Client: The target is a TonB-like protein from Microvirga, possibly just one domain of it, and the binder is a nanobody.

Target sequence: MKQLAFGLTAVLLASTAAVAQQAPVGPPVNTLQEMGTALWSCWTPPPDTQNFQVTIRFSLKRSGEVLGKPMITYSTFNGTDEEQRIIMDRILASLDACTPVNLTPALGGAVAGRMLIMTFTSPSTKA

Starting nanobody: QVQLVESGGGLVQPGGSLRLSCAASGFTIRLPIMGWYRQAPGKQRELVARFNTFGRTDYADSVKGRFTISGDNAKNTVYLQMNSLKPEDTAVYYCNAEGASEGLVFIPKYYWGQGTQVTVSS

Co-folded model of the target and the binder:
């Protein structure tokens, strides 16, 4: 992104400023359904991928940050080990990109430390 | 019941513009993910643009700089402005919405419109 010389604030190389605490991503979410769509908002399946399903297990802190390390609990995939690795890397990158989730205090308290199960797939093929 | 209805397709010359609209109804989810996909004959459906109320957008590389997705949550409508159209953009364009199941197990639910034809020919 090219800010006309005032990009010191932003979004740039990691060599730019280490900033304090990162703000939550997106508007406040009030329900588990909204939290689910917020988490998928950064997910984009790799091109030319079909008929995969990857389910992960993870938890969030009250702050909306990921707690611990996400774990794969189920996967189906037709393709090479490299393609599978690309899908896994994208899933983890999508979680990083959309966290901390902007949880309301009530939702944050309700989900903190709870085991969440989330399925990643592509909305491919035909209507 | 969720319904997505596309409109705005048609025949246009290369270099021209079209604006697609997708009207959504029957949603109970406040923050759905909306998008546009396209499918050319003999090809698989591919993502064109994806949008959510967080302001995040995602575009296929082939359309970046030419297509713009936007939304009007008050009208439950998503738009695709397509500029500098090329013959390669010829396809049926489908509106898509993505929601989540209820509970601590998140399974994606995908909803599709009927599609609208865009033909770019010299």
């Amino acid at each position: 992104m090219k800010q006309l010389a005032f990009g010191l604030t932003a979004v740039l190389l990691a060599s730019t400023a280490a900033v304090a605490q990162q703000a939550p991503v997106g508007p406040p979410v009030n329900t588990l359904q909204e939290m689910g769509t917020a988490l998928w908002s950064c997910w984009t399946p790799p091109p030319d991928t079909q008929n995969f399903q990857v389910t992960i297990r993870f938890s969030l802190k009250r702050s909306g940050e990921v707690l611990g390390k996400p774990m794969i609990t189920y996967s189906t995939f037709n393709g090479t080990d490299e393609e599978q690795r690309i899908i896994m890397d994208r899933i983890l990158a999508s979680l990083d990109a959309c966290t901390p989730v902007n949880l309301t205090p009530a939702l944050g308290g309700a989900v903190a430390g709870r085991m969440l199960i989330m399925t990643f797939t592509s909305p491919s093929t035909k209507a | 019941q969720v319904q997505l209805v596309e409109s705005g397709g048609g025949l246009v010359q290369p270099g021209g513009s079209l604006r697609l609209s997708c009207a959504a109804s029957g949603f109970t989810i406040r923050l759905p993910i909306m998008g546009w996909y396209r499918q050319a004959p003999g090809k698989q459906r591919e993502l064109v643009a994806r949008f959510n109320t967080f302001g995040r957008t995602d575009y296929a590389d082939s359309v970046k700089g030419r297509f713009t997705i936007s939304g009007d949550n008050a009208k439950n409508t998503v738009y695709l402005q397509m500029n500098s159209l090329k013959p390669e953009d010829t396809a049926v364009y489908y509106c898509n919405a993505e929601g989540a199941s209820e509970g601590l197990v998140f399974i994606p639910k995908y909803y599709w419109g009927q599609g609208t034809q865009v033909t770019v020919s010299s």

Where is the site?

Consultant: Along the target's helix from L32 to S41, its flanking loops, and the strand around I117. Numbering is sequential along each chain, with no antibody scheme. However plausible they sound, these structures and binding effects are computed, not measured.

Client: In the nanobody, I33 rests against target T37 and W40, and Y110 against target T121 and P123. Are I33S and Y110L together a help, a hindrance, or neither?

Consultant: A large predicted hindrance. No reliable pose emerges. Serine may leave the target's W40 poorly covered, but either substitution could be responsible.

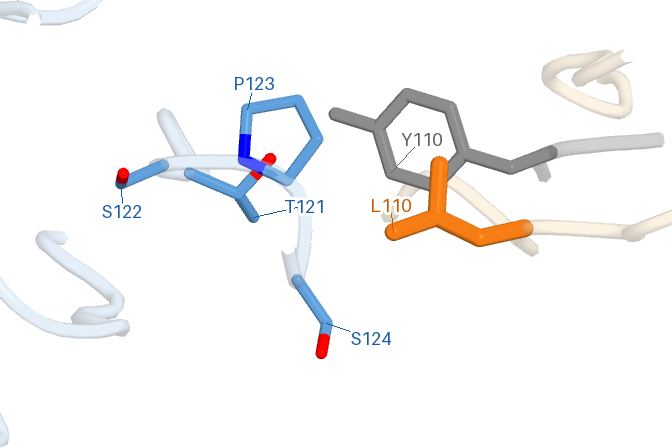
Y110L near target T121 and P123, with the old side chain gray, the new one orange and target residues blue. Here and below, any dashes link polar atoms that lie close in one sampled model; the text goes by what most predictions agree on, which may be fewer bonds.

Client: What's the binding verdict on L104Q with P108I? L104 meets target L32 and L116 and hydrogen-bonds to I117, backbone to backbone. P108 meets target W40 and T119.

Consultant: Unfavorable: much weaker predicted binding, with no dependable pose. Glutamine puts a polar group between leucines, and losing proline may loosen CDR3.

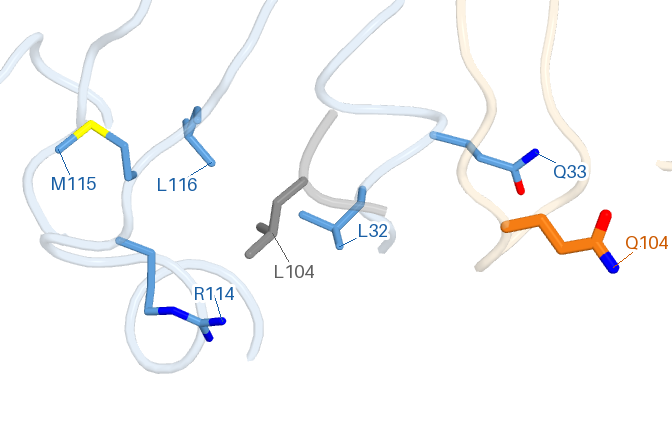
L104Q laid onto the earlier pose, near target L32, R114 and L116.

Client: P108A with Y110T trims the residues touching target W40, T119, T121 and P123. Would dropping this mutant mean missing a better binder?

Consultant: No, predicted binding declines. A108 keeps target W40 but loses T119, T110 finds no lasting partner, and the nanobody's Y37 leaves target P123. The smaller side chains probably cover too little of this edge.

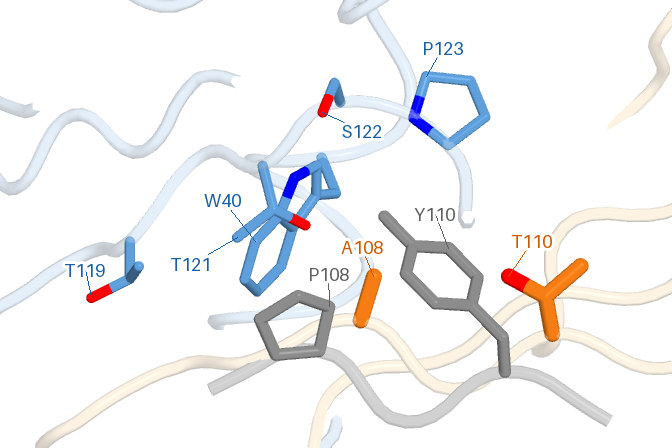
P108A and Y110T near target W40, T119, T121 and P123.

Client: Should R56F with A100E count as a gain of binding? R56 touches target C42. A100 lies against target Q33, G36 and W40, its backbone hydrogen-bonding to Q33.

Consultant: No, it is predicted to lose heavily, and no pose is convincing. Alanine fits close against the helix, where glutamate may lack room, though R56F could contribute.

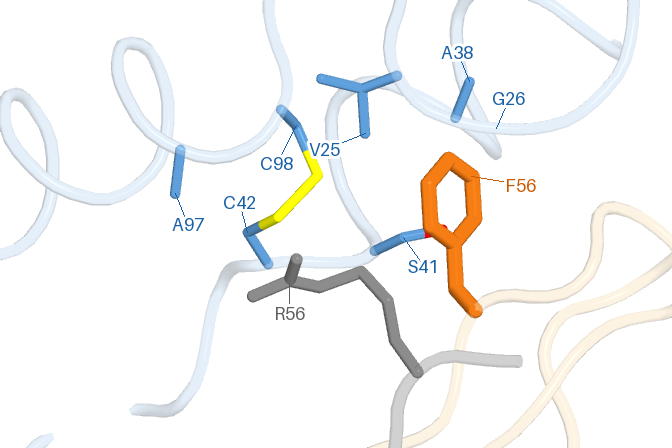
R56F near target S41, C42 and C98.

Client: S101 grazes target Q33. F106 nestles among target L32, M35, G36, W40, L116 and M118, with backbone bonds to I117 and T119. Do S101R and F106Y help or hinder?

Consultant: They hinder greatly in the prediction, leaving the pose uncertain. Tyrosine's hydroxyl may sit badly in that greasy pocket, or the arginine may interfere.

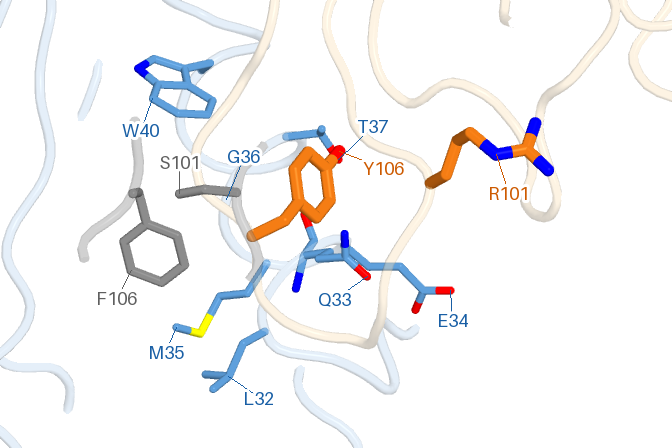
F106Y and S101R laid onto the earlier pose, near target Q33, M35, G36 and W40.

Client: What's the verdict on I33S with A100T? Both original residues contact the target helix, including W40.

Consultant: Strongly unfavorable, as modelled, again without a trustworthy pose. Threonine's branch may crowd the helix, but I33S appears in another failed mutant, so it is equally suspect.

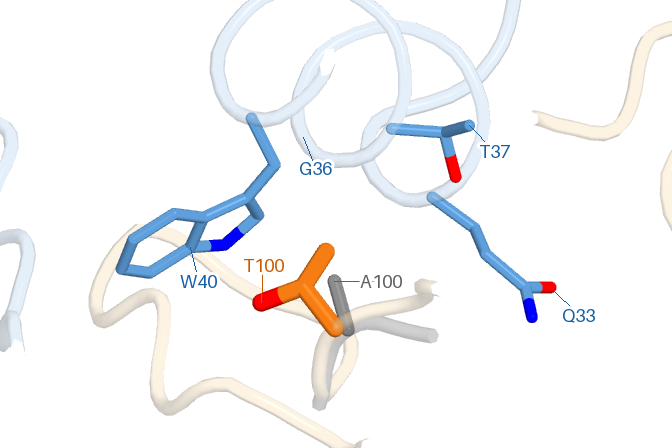
A100T near target Q33, G36, T37 and W40.

Client: T53 has no regular target partner, and E98 just brushes target T37 and W40. I'm tempted to drop T53V with E98L. Would I miss a better binder?

Consultant: Yes, it is predicted to bind better and becomes the incumbent, the design to beat. L98 settles against target W40, while V53 lightly meets P27, T37 and A38. Leucine probably suits the tryptophan ring better than a carboxylate does, although the credit cannot be divided.

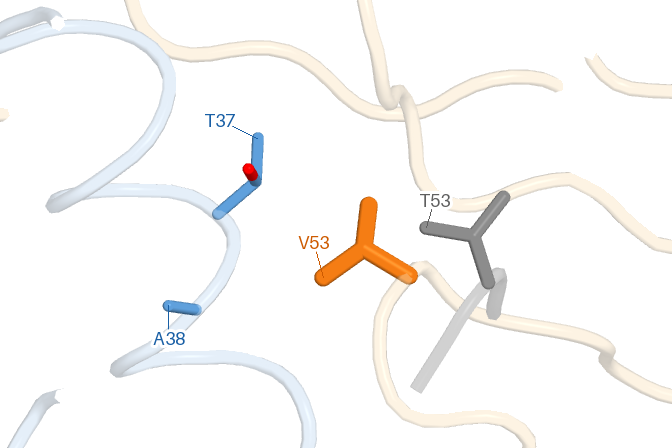
T53V near target T37 and A38.

Client: Is S101T with E102D a gain on that? S101 skims target Q33, and E102 has no persistent contact in the incumbent.

Consultant: No, predicted binding is about level, so the incumbent stays. T101 still skims target Q33, and D102 leans on it. Both substitutions preserve the chemistry, which may explain the small effect.

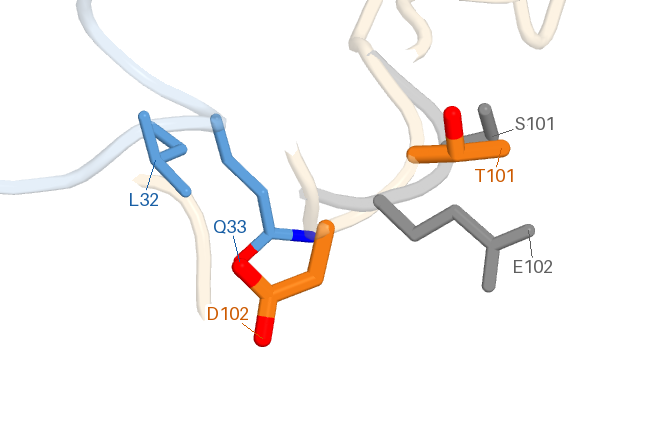
E102D and S101T near target L32 and Q33.

Client: And G99Q with S101T: help, hindrance or neither? G99 is only just in reach of target T37 and W40, as S101 is of Q33.

Consultant: A predicted help, and both carry forward. Their own contacts remain faint, but in CDR1, T28 gains a hydrogen bond to target Q33 and I29 meets E34 and T37, while the nanobody's L31 loses its bond to T37. Since S101T also occurs in a neutral mutant, G99Q is the likelier cause, perhaps by reshaping the loops.

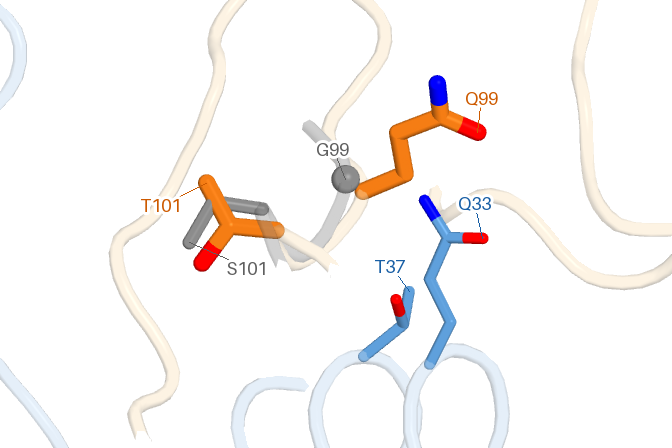
G99Q and S101T near target Q33 and T37.

Client: What's the verdict on L104E with F106N? The originals fill the hydrophobic surface around target L32, L116 and M118.

Consultant: Unfavorable: far weaker computed binding. E104 forms a salt bridge with target R114, and N106 hydrogen-bonds to W40 and keeps the backbone pairing. Yet the hydrophobic contacts of both disappear, and the polar bonds apparently cannot compensate.

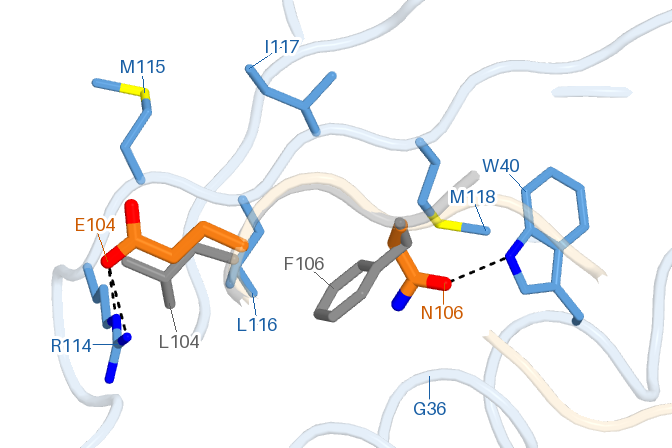
F106N and L104E near target W40, R114, L116 and M118.

Client: V53 now touches target A38, and F106 occupies the pocket between helix and strand. Would skipping V53N with F106W cost me a better binder?

Consultant: No, it is expected to bind about the same, so neither is kept. N53 only grazes target P27. W106 retains most pocket contacts, reaches target L39 and hydrogen-bonds to the L32 backbone. The pocket seems to accept a larger, mostly nonpolar ring.

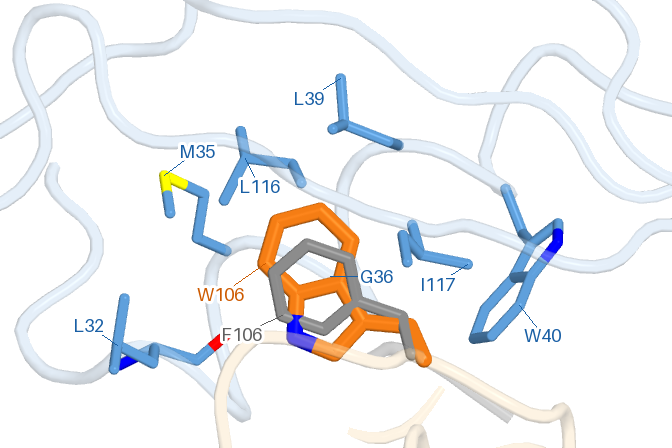
F106W near target L32, M35, L39, W40 and L116.

Client: Does L31F with F54Y gain binding? L31 rests on target P27, and F54 on V25 and G26.

Consultant: No, it loses binding in the prediction. The pose moves, F31 has no stable contact, and Y54 lies against target P27, A38 and S41. The nanobody's T28 and I29 lose contacts with the helix. The bulkier F31 may be displacing CDR1, though this pair cannot establish that.

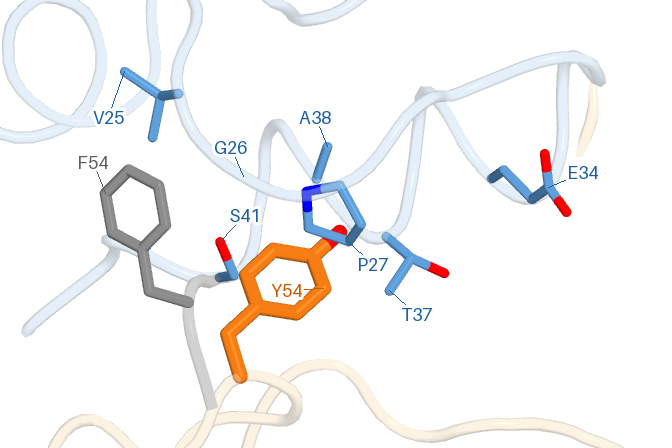
F54Y near target P27, A38 and S41.

Client: I29 contacts target Q33, E34 and T37, and I33 contacts target T37, W40 and S41. Do I29V and I33V help or hinder?

Consultant: Neither, really, as predicted; the incumbent stands. V29 keeps the same partners, and V33 gives up only target T37. Valine probably preserves enough branched, nonpolar surface.

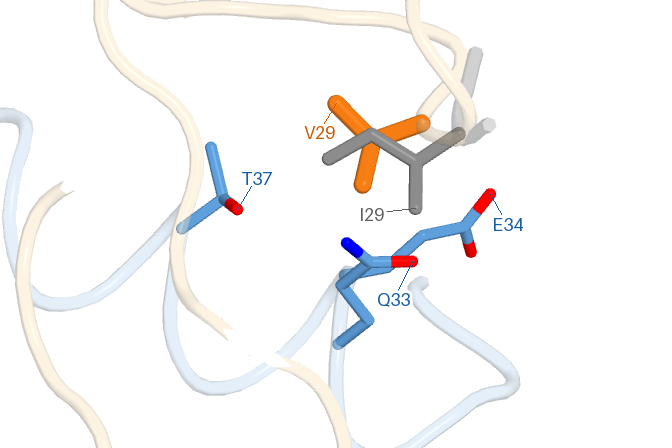
I29V near target Q33, E34 and T37.

Client: What about L104P with F106K? Both original residues bury hydrophobic side chains and pair with the target strand at I117.

Consultant: Unfavorable: much weaker binding is predicted. P104 loses its leucine contacts and its bond to target I117, consistent with proline lacking a backbone NH. K106 still touches target L32, W40 and M118, but its charge is probably costly there.

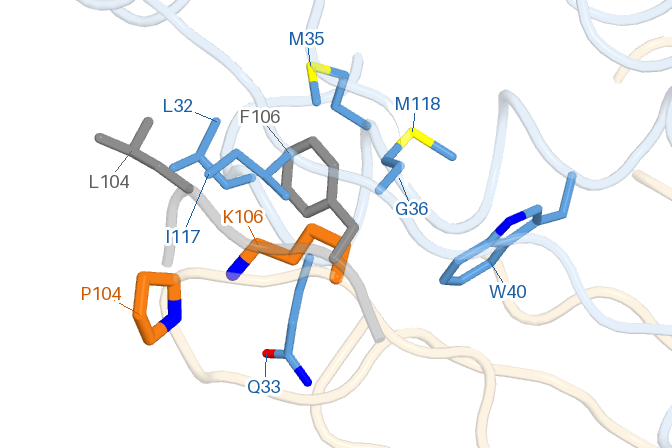
F106K and L104P near target L32, W40, I117 and M118.

Client: L31 sits on target P27, while I107 lightly touches target W40 and T119. Would I regret dropping L31F with I107F?

Consultant: No, predicted binding falls sharply. F107 contacts target T119, but F31 is disengaged, the pose shifts, and the nanobody's T28 and I29 again lose helix contacts. That repetition points toward L31F, without clearing I107F.

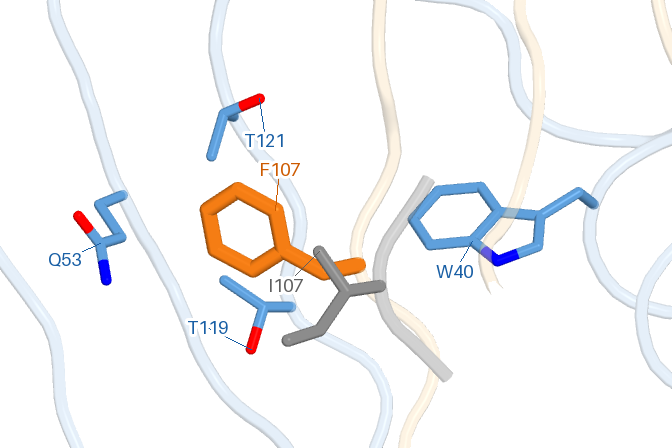
I107F near target W40, T119 and T121.

Client: Is Q99T with Y110H a gain? Q99 brushes target Q33, T37 and W40, and Y110 touches P123.

Consultant: No, modelled binding is neutral, and neither is kept. T99 remains a glancing contact, H110 lets go of target P123, and the nanobody's T28 loses its bond to Q33. So neither glutamine at 99 nor the contact at 110 looks essential.

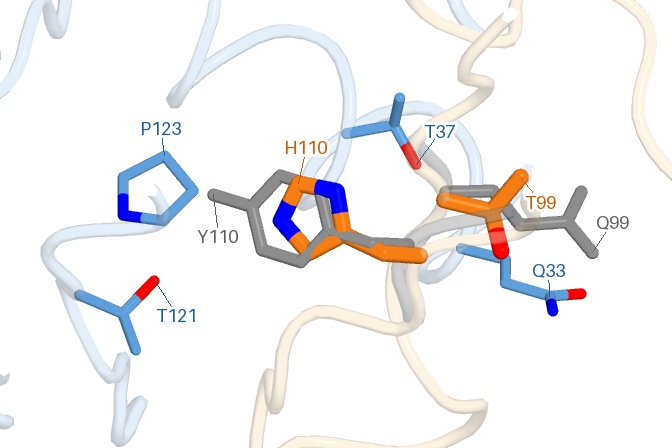
Q99T and Y110H near target Q33, T37 and P123.

Client: F54 lies on target V25 and G26, and F106 fills the pocket by M35, W40, L116 and M118. Are F54Y and F106M a help or a hindrance?

Consultant: A predicted help, making this the incumbent. M106 reaches target L39 and F58, keeps G36, L116, M118 and the I117 pairing, and bonds to W40 through its own backbone, though the T119 bond goes. Y54 meets target P27, V29 and A38, and the nanobody's N52 gains hydrogen bonds to S41. Flexible methionine may fit deeper, but either substitution could drive the gain.

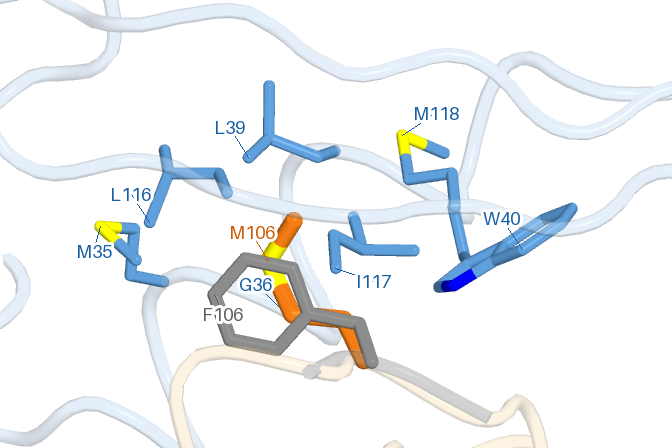
F106M near target G36, L39, W40, L116 and M118.

Client: What's the verdict on I29S with L104Y? I29 covers target Q33, E34 and T37; L104 touches L32 and L116 and pairs with I117.

Consultant: Unfavorable: weaker predicted binding. Y104 keeps those contacts and adds a hydrogen bond to target R114. S29 bonds to target Q33 but loses E34 and T37, and the nanobody's T28 loses its Q33 bond. Thinner coverage of the helix may outweigh the new bonds.

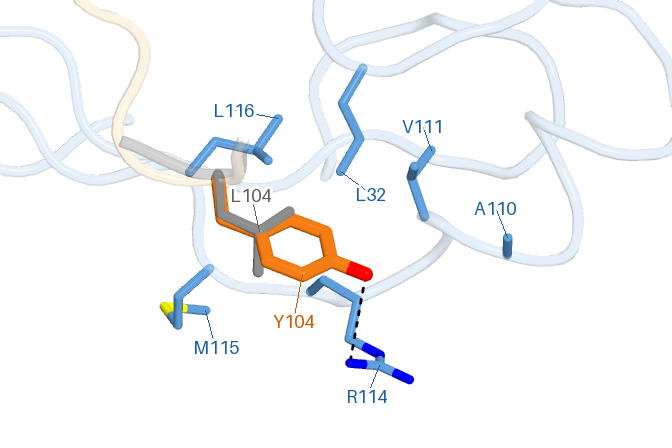
L104Y near target L32, R114 and L116.

Client: Which design comes out best overall?

Consultant: The one carrying T53V, F54Y, E98L, G99Q, S101T and F106M. It has a confidently modelled interface and is predicted to bind far better than the start.

Its sequence is: QVQLVESGGGLVQPGGSLRLSCAASGFTIRLPIMGWYRQAPGKQRELVARFNVYGRTDYADSVKGRFTISGDNAKNTVYLQMNSLKPEDTAVYYCNALQATEGLVMIPKYYWGQGTQVTVSS

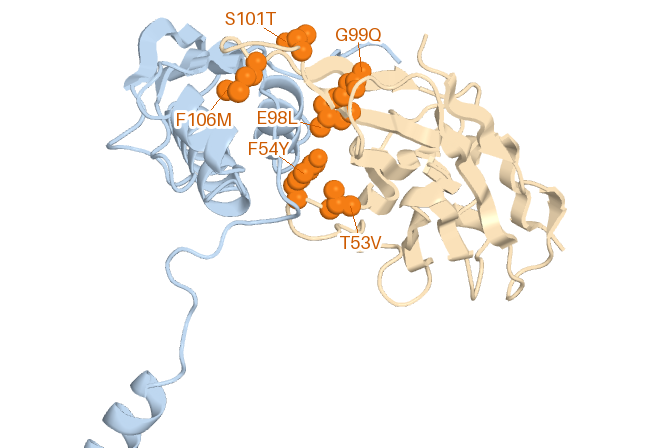
The whole final complex, target pale blue and nanobody pale orange, with side chains that differ from the start as orange spheres.

Client: So what does this target want from a binder?

Consultant: The predictions favor a CDR3 that pairs its backbone with target I117 and fills the hydrophobic groove between helix and strand. That means leucine at nanobody position 104 and a large nonpolar residue at 106, with methionine in the best design and phenylalanine or tryptophan also tolerated. Beside target W40, they favor leucine at 98, a small alanine at 100 and proline at 108.

In CDR1, they favor isoleucine or valine at 29 and 33, leucine at 31, and R30 salt-bridged to target E34. In CDR2, R50 and N52 supply hydrogen bonds around target S41, while V53 and Y54 cover P27.

Because substitutions come in pairs, individual blame remains an inference. Still, the predictions argue against serine at 29 or 33, phenylalanine at 31, larger residues at 100, proline at 104, and charged or strongly polar side chains at 104 or 106, even when they offer a new salt bridge or hydrogen bond.